The target is an AAA family ATPase from Lachnospiraceae. Its binding site in this run combined an exposed, largely hydrophobic loop with neighbouring helices rich in arginine.

Target sequence: MKRLILLCGANGIGKSTASAELMKRLPHSSYIDSDYCRMTNPPIFNEELIRLNYKNILAMMENSFACGEIQNVIFPFGFHGHRKQLFDALLEELRQKGISFELVPVLLYCGEEENVRRARADGRDEERIRRGIRNSRAVYENVDFPRIDVTDMTAEETAEEILKIIGTGNEEETGNAVMGSMGENRGYKGLLPE

Starting minibinder, 84 residues: SKIEELLELLDELKDLVRELAGEDEEAAEEVGLDEEDVDFLIRQVRQMGEQGPTEEQLEAVKKSIEANKRKVRKALREVRRRNQ

Predicted complex (target, then binder):
Amino acid sequence: MKRLILLCGANGIGKSTASAELMKRLPHSSYIDSDYCRMTNPPIFNEELIRLNYKNILAMMENSFACGEIQNVIFPFGFHGHRKQLFDALLEELRQKGISFELVPVLLYCGEEENVRRARADGRDEERIRRGIRNSRAVYENVDFPRIDVTDMTAEETAEEILKIIGTGNEEETGNAVMGSMGENRGYKGLLPE
Amino acid sequence: SKIEELLELLDELKDLVRELAGEDEEAAEEVGLDEEDVDFLIRQVRQMGEQGPTEEQLEAVKKSIEANKRKVRKALREVRRRNQ
């Protein structure tokens, strides 16, 4: 069964760089970047562009899952703000279209201080950075996802750890119980279409 | 500069979005603009600034930011009125 590999975590944690490195190591994979689905000139934001972003992400997921060369779709996406509802809508529409896949979420996590350090790329006011990080971290406090502590990891090391957790999708030694048991009692329901 | 003005307006928008989300998560979801969206816009505006933007581009971005600030401020006022 094809997989949607959802890489989530707080703002600034490095979801996109980890996704790019994972794609290099995961056979038959594709990477969907939501930012590429909404790039415009001029860079503006409104309801029409929200709809554009949604339609583009949906189309890329549909096309990727229909492609015989693709078995794994890597999607870095945070669940703060309106994004949970956007993702829930994507899953529901894919389900209604008869597109089936296994949802494989992985949470990237680190301590608050390391998260702040990673987010400093824009050189802004440290207190503003910390407030944003605290808000985006809070979303994941009660989420029951497999998680990786990335505090002392490079993007390459993070991708290697993700691969160890998710496997290439053909794992037989432990996969029978895991694959069979994922269909009914999901710790993921708290972030999926409930 | 004009780019610096836009970036300051985006920082203000980011603060407003944080305030709304902290006061009422449901209202923040209804607005449809979060901190990650603003961070994306900051990156795009910086890139635009490096490429020598036209006055038309600068004005379009400014109008977009100001419209979003009004939307978030309106949502904040409504949340605070309901909580009185």
């Amino acid at each position: 069964m094809k997989r949607l590999i959802l890489l989530c975590g707080a703002n600034g944690i490095g979801k996109s760089t980890a996704s790019a490195e994972l794609m290099k190591r995961l056979p038959h994979s594709s990477y969907i970047d939501s930012d590429y689905c909404r790039m415009t000139n001029p860079p503006i934001f409104n309801e029409e562009l929200i709809r554009l972003n949604y339609k583009n992400i949906l189309a890329m997921m549909e096309n990727s899952f229909a492609c015989g060369e693709i078995q794994n779709v890597i999607f870095p996406f945070g669940f703060h703000g309106h994004r949970k509802q956007l993702f829930d809508a994507l899953l529901e529409e894919l389900r209604q279209k008869g597109i089936s896949f296994e949802l494989v979420p992985v949470l990237l996590y680190c301590g608050e201080e390391e998260n702040v350090r990673r987010a400093r790329a824009d050189g802004r006011d440290e207190e503003r950075i910390r407030r944003g990080i605290r808000n985006s971290r809070a979303v994941y406090e009660n989420v029951d996802f497999p998680r990786i502590d990335v505090t002392d990891m490079t993007a390459e090391e993070t991708a290697e750890e993700i691969l160890k957790i998710i496997g290439t999708g053909n794992e037989e030694e432990t996969g029978n119980a895991v694959m069979g048991s994922m269909g009914e009692n999901r710790g993921y329901k708290g972030l999926l279409p409930e | 500069s004009k780019i610096e003005e836009l970036l300051e307006l985006l920082d203000e928008l980011k603060d407003l979005v944080r305030e709304l989300a902290g006061e009422d998560e449901e209202a923040a979801e209804e607005v449809g603009l979060d901190e990650e969206d603003v961070d994306f816009l900051i990156r795009q505006v910086r890139q635009m600034g490096e490429q020598g933007p036209t006055e038309e581009q600068l004005e379009a971005v400014k109008k977009s930011i100001e419209a979003n600030k009004r939307k978030v401020r309106k949502a904040l006022r409504e949340v605070r009125r309901r909580n009185q």

The target loop ran through Pro42, Pro43, Ile44 and Phe45, and the site extended across Arg38, His82 and Arg83 to Arg124 and Arg128. Nothing was measured in a lab: the structures were predicted, and each effect was judged from how the predicted interface scored. Each step began from the best design so far, the parent sequence, and its replacements were kept only if it ranked better.

The first step, Glu36His/Asn68Met, scored far below the starting design. In binder helix 3, Glu36 had formed a hydrogen bond to target His80 and a salt bridge to Arg83, whereas histidine bonded to target Asp35. Binder Asp34 and Asp37 also lost their bridges to Arg83. In helix 4, methionine lay against target Phe45 but gave up asparagine's bond to its backbone. Either loss of polar pairing could have mattered.

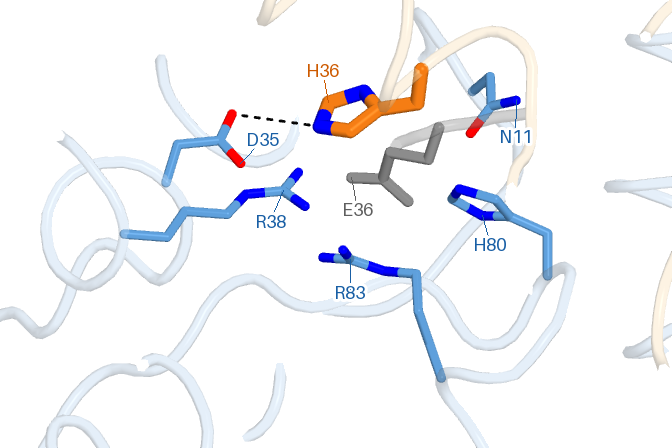
Glu36His near target Asp35, His80 and Arg83, with the old side chain in gray, the new one in orange and target residues in blue. Here and below, any dashes link polar atoms that lie close in one sampled model; the description keeps to bonds found in a majority of the models.

Leu58Tyr ranked about level with the parent sequence. Neither side chain at this helix 4 position kept in contact with the target, which probably explains the indifference.

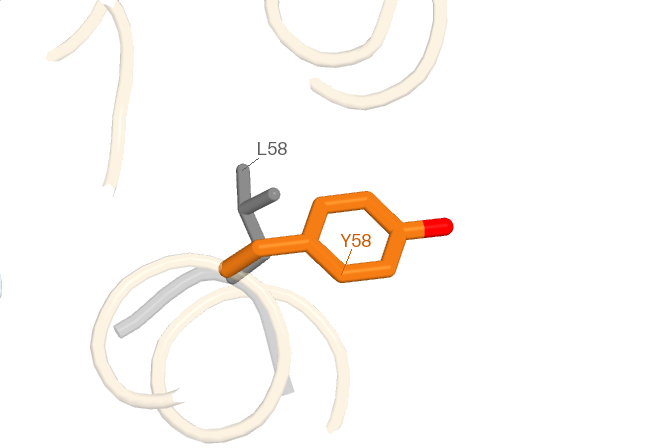
Leu58Tyr, with no target residue close enough to draw.

With Glu29Gln/Asp37His, the modelled interaction got much weaker. Gln29, in binder helix 2, still touched target His82 but lost the hydrogen bond to Gln85. His37 stayed against target Phe45, without aspartate's salt bridges to Arg38 and Arg83 or its bond to His82. Removing negative charge beside two arginines was a plausible cause, although the replacements were not tested separately.

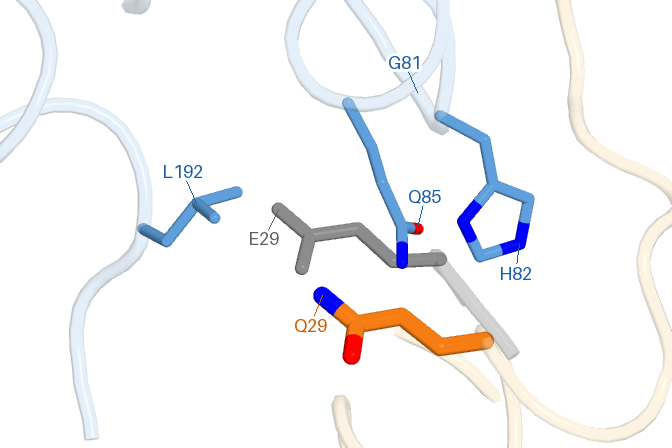
Glu29Gln beside target Gly81, His82 and Gln85.

Leu41Asp ranked far worse. Leucine in helix 3 had rested on target Ile44 and Phe45, and the variant could not be placed on the target with confidence. There were thus no reliable new contacts to read, but a carboxylate is costly to strip of water against such a nonpolar surface.

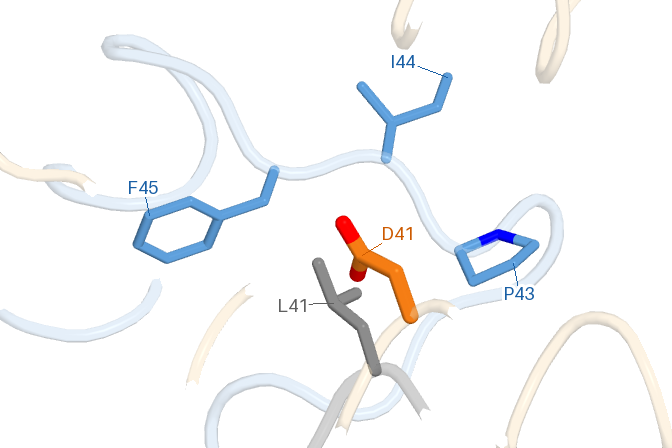
Leu41Asp with target Pro43, Ile44 and Phe45.

Ala60Val left the score essentially unchanged. Both residues, in helix 4, lay against target Pro42, so the extra bulk seemed to be tolerated without adding anything.

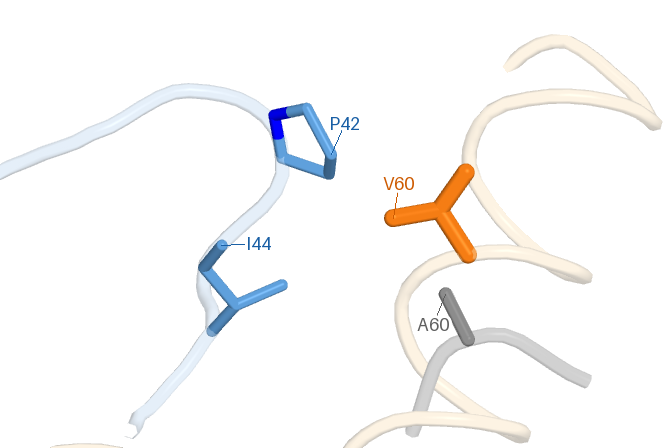
Ala60Val next to target Pro42 and Ile44.

The next step, Asp15Gly/Leu33Val, scored below the parent sequence. Asp15 in helix 1 had only grazed target Arg128, and glycine made no lasting contact. Val33, in the loop before helix 3, still met target Phe45, while binder Glu36 lost its bond to target His80. Glycine may have loosened the helix, or the shorter valine may have shifted the loop.

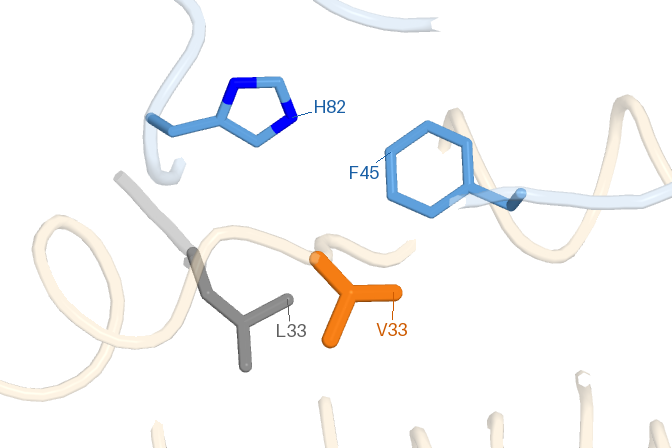
Leu33Val near target Phe45 and His82.

Glu19Asp scored above the parent sequence and was carried forward. Glutamate at this helix 1 position had lacked a steady partner, but aspartate formed a salt bridge with target Arg131. Binder Lys14 also paired with target Asp122, and binder Asp15 settled against target Arg128. Because the charge was unchanged, the gain probably came from where the shorter side chain held its carboxylate.

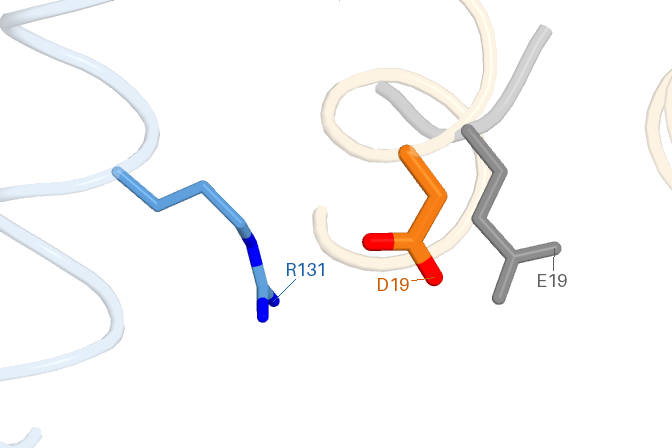
Glu19Asp with target Arg131.

Glu35Asn made the modelled interaction weaker. Both versions of this helix 3 residue merely brushed target Asn11 and Gly132, so the direct contacts did not explain the result. Elsewhere, binder Lys14 lost its bridge to target Asp122, hinting at an indirect effect.

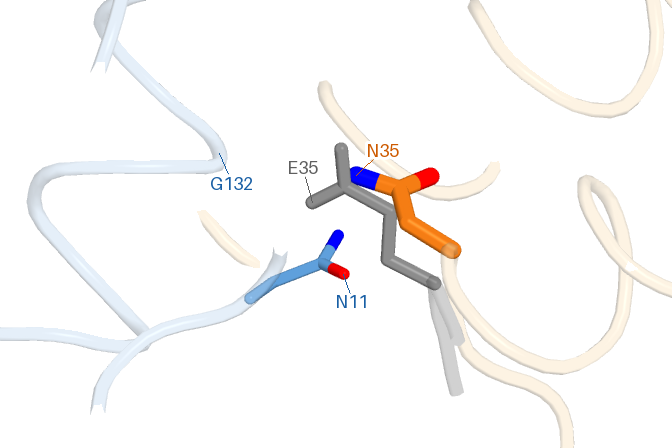
Glu35Asn near target Asn11 and Gly132.

Arg18Glu/Gly22Ala/Glu29Ile/Ser64Asn ranked better, and all four replacements entered the parent sequence. Arg18 in helix 1 had lain against target Arg128 and bonded to its backbone, bringing like charges together. Glu18 instead bridged to target Arg124, and binder Asp11 gained a bridge to Arg128. Ile29 covered target Gly81 and His82, where glutamate had by then touched only Gly81. Ala22 remained at the fringe of target Asn135, and Asn64 kept serine's contacts with target Ile44 and the Phe45 backbone. The charge reversal was an appealing explanation, but no variant isolated it.

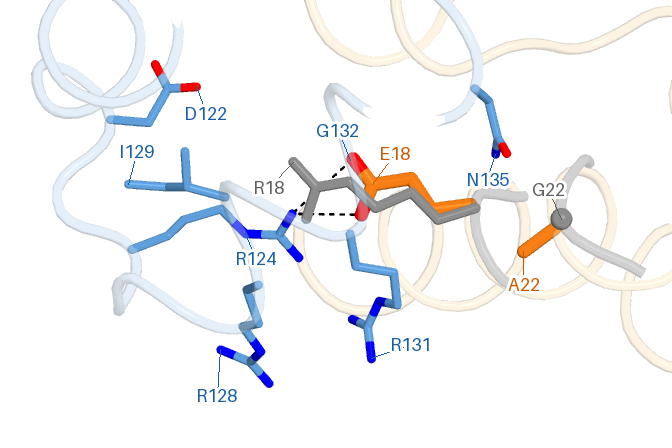
Arg18Glu/Gly22Ala among target Arg124, Arg128, Arg131 and Asn135.

Asn64Trp ranked worse. Tryptophan in helix 4 preserved asparagine's contacts and added packing against target Phe45. However, binder Leu33 lost contact with Phe45, binder Asn68 lost its bond to that residue's backbone, and binder Leu41 left target Ile44. The large ring apparently gained its place at its neighbours' expense.

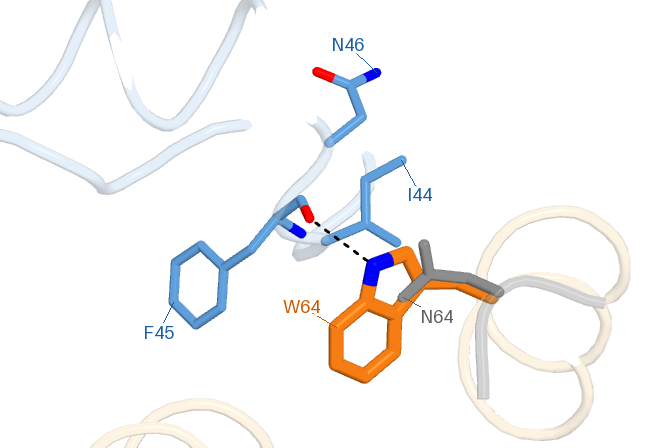
Asn64Trp beside target Ile44, Phe45 and Asn46.

Asp11Gln/Glu25Trp/Gly32Gln/Phe40Asp scored far below the parent sequence. Gln11 gave up salt bridges to target Arg124 and Arg128. Phe40 in helix 3 had covered target Asp35, Arg38 and Met39; aspartate paired with Arg38 but sat close to the like charge of Asp35. These changes probably outweighed any benefit from Trp25 reaching target Val139 or Gln32 lying against target Ile50 and His82.

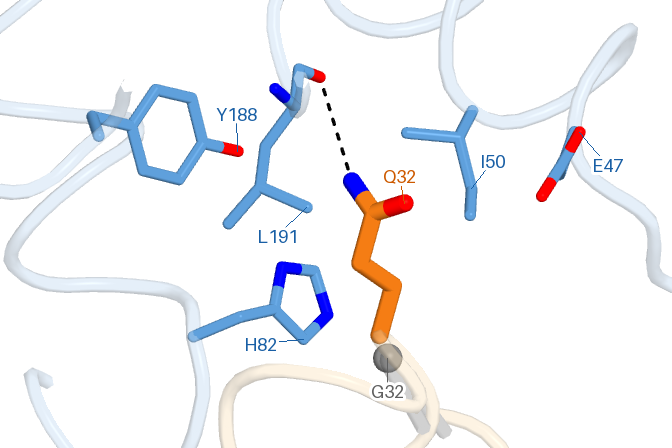
Gly32Gln with target Glu47, Ile50 and His82.

The modelled interaction got far weaker with Gly32Leu/Leu33His/Leu41Tyr/Met48Trp. Leu32 traded glycine's backbone bond to target His82 for contact with Glu47, Ile50 and Leu191, and His33 stayed on target Phe45. Tyr41 added target Pro43 to leucine's contacts, while Trp48 spread from Pro43 to target Asn41 and Pro42. Touching more residues did not mean a better fit. Bulkier or more polar rings may have suited the hydrophobic loop poorly, though no single replacement could be blamed.

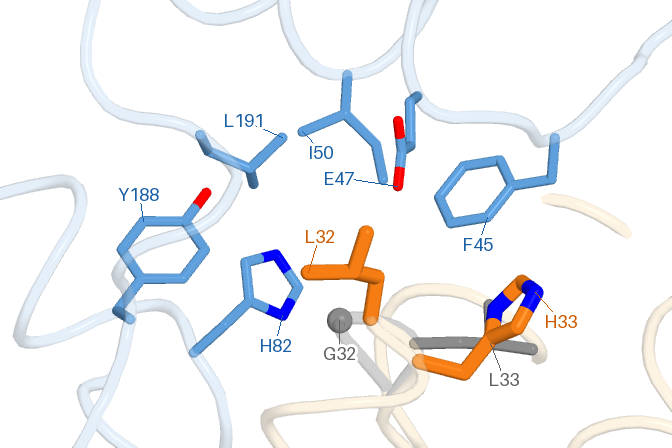
Gly32Leu/Leu33His near target Phe45, Glu47, Ile50, His82 and Leu191.

Glu36His/Asp37Leu ranked far worse. His36 bonded to target Asp35 but lacked glutamate's bridges to target Lys15 and Arg83. Leu37 touched target Arg38 and Phe45 but could not reproduce aspartate's bridges to Arg38 and Arg83. As in earlier steps, removing acid from this part of helix 3 accompanied a large fall, suggesting that packing could not substitute for charge pairing.

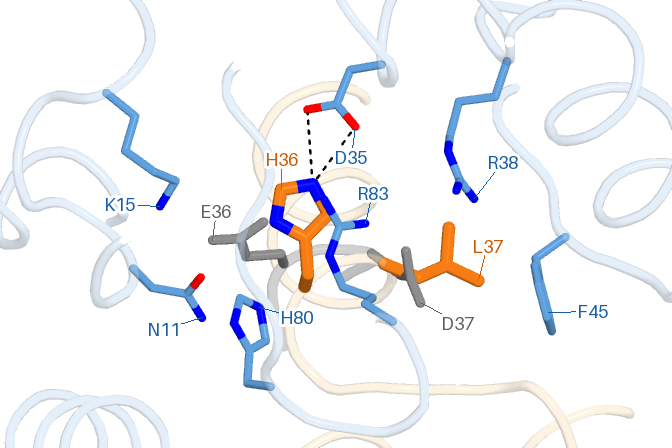
Glu36His/Asp37Leu with target Lys15, Asp35, Arg38, Phe45, His80 and Arg83.

Gly32Leu/Asp34Ser made the modelled interaction stronger, and both loop replacements were kept. Leu32 exchanged glycine's backbone bond for side-chain contact with target Glu47 and His82. Ser34 stayed against target His80 and Arg83 without aspartate's salt bridge, and binder Glu36 gained a bond to the His80 backbone. Leucine may have filled spare room, or serine may have eased crowding among the binder's acids.

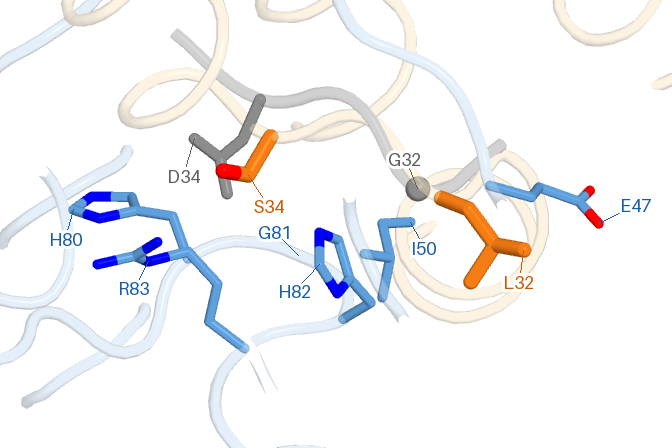
Gly32Leu/Asp34Ser beside target Glu47, His80, His82 and Arg83.

Asp15Lys scored about the same as the parent sequence and was not kept. Aspartate had by now bridged to target Arg124, Arg128 and Arg131, whereas lysine put a positive charge against Arg128. The contacts did not readily explain this tolerance, although a new bridge from binder Glu18 to Arg128 may have compensated.

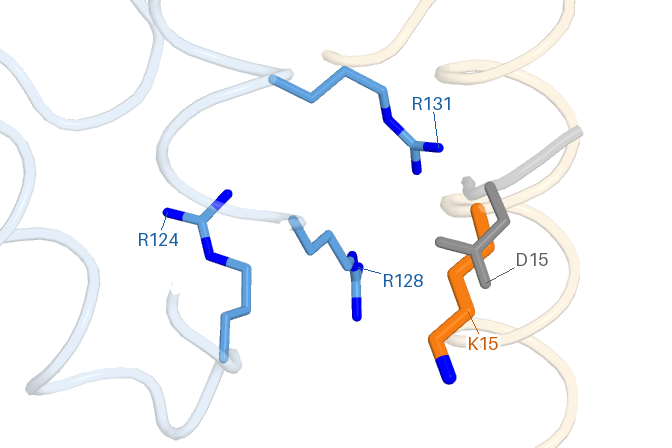
Asp15Lys facing target Arg124, Arg128 and Arg131.

Asp15Glu/Leu32Gly scored below the parent sequence. Glu15 touched target Arg131 but retained a bridge only to Arg128. Gly32 recovered its backbone bond to target His82 and lost leucine's packing. Since position 15 had tolerated even lysine, the missing leucine was the likelier cause, though this remained an inference.

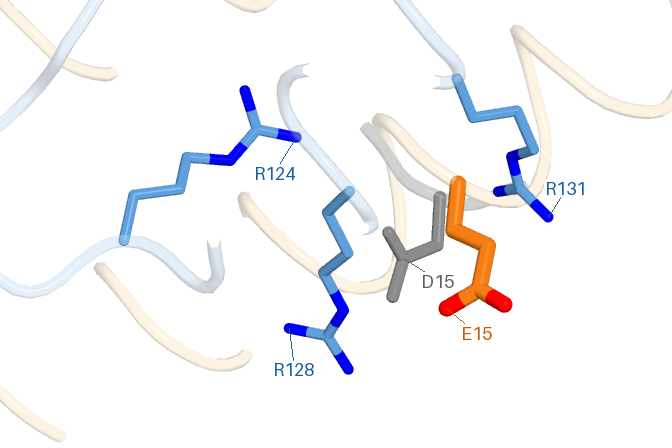
Asp15Glu with target Arg124, Arg128 and Arg131.

With Glu18Leu/Leu32Tyr/Asp39Leu/Val61Ala, the design ranked far worse. Leu18 offered only nonpolar contact in place of bridges to target Arg124 and Arg131, and Leu39 in helix 3 touched target Asn11 without aspartate's hydrogen bond. Tyr32 left target Glu47 and reached Gly187, Tyr188 and Leu191. Ala61 in helix 4 scarcely reached target Pro43, on which valine had rested. Any of these changes could have contributed.

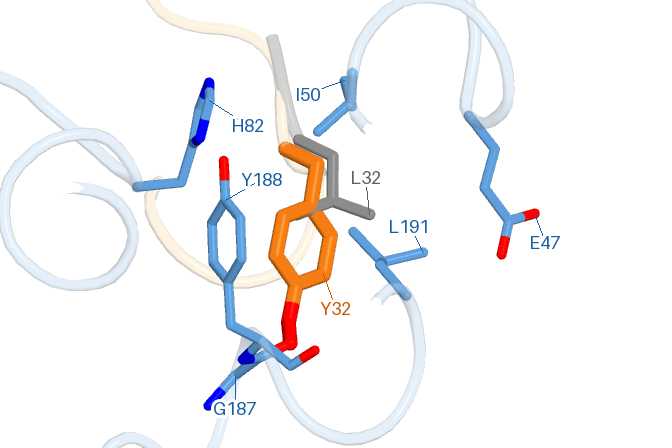
Leu32Tyr near target Glu47, His82, Gly187, Tyr188 and Leu191.

The best design overall carried Arg18Glu/Glu19Asp/Gly22Ala/Glu29Ile/Gly32Leu/Asp34Ser/Ser64Asn. It ranked far better than the start, and its interface was predicted with confidence.

Final sequence: SKIEELLELLDELKDLVEDLAAEDEEAAIEVLLSEEDVDFLIRQVRQMGEQGPTEEQLEAVKKNIEANKRKVRKALREVRRRNQ

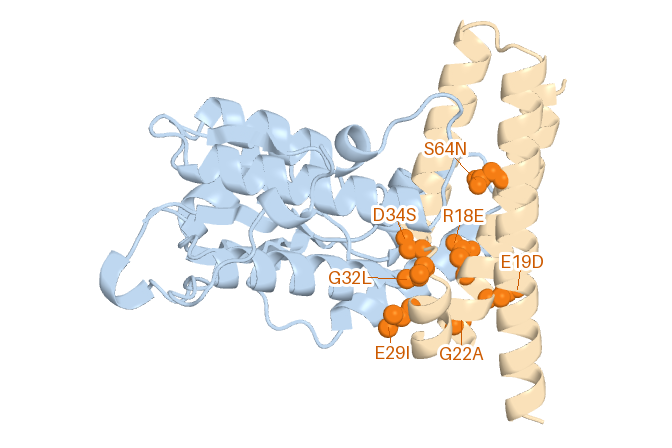
The whole final complex, with the target in pale blue, the binder in pale orange and side chains that differ from the start as orange spheres.

Against this target, the predictions favored acids facing the arginines and modest hydrophobic side chains on the exposed loop. Binder Glu36 and Asp37 appeared central around target Arg38, His80 and Arg83, although neither was replaced alone. On helix 1, Asp11, Glu18 and Asp19 matched target Arg124, Arg128 and Arg131, with the clearest evidence for Asp19. Not every salt bridge was needed, as binder positions 15 and 34 showed.

For packing, the favored design placed Leu41 on target Ile44 and Phe45, Leu33 on Phe45, Phe40 across target Arg38 and Met39, and Ile29 and Leu32 beside target His82. Compact polar residues at binder positions 64 and 68 bonded to the target Phe45 backbone. The predictions argued against aspartate at binder position 41, tryptophan at 64, asparagine at 35, removing the acids at 36 and 37, and crowding several rings onto the hydrophobic loop.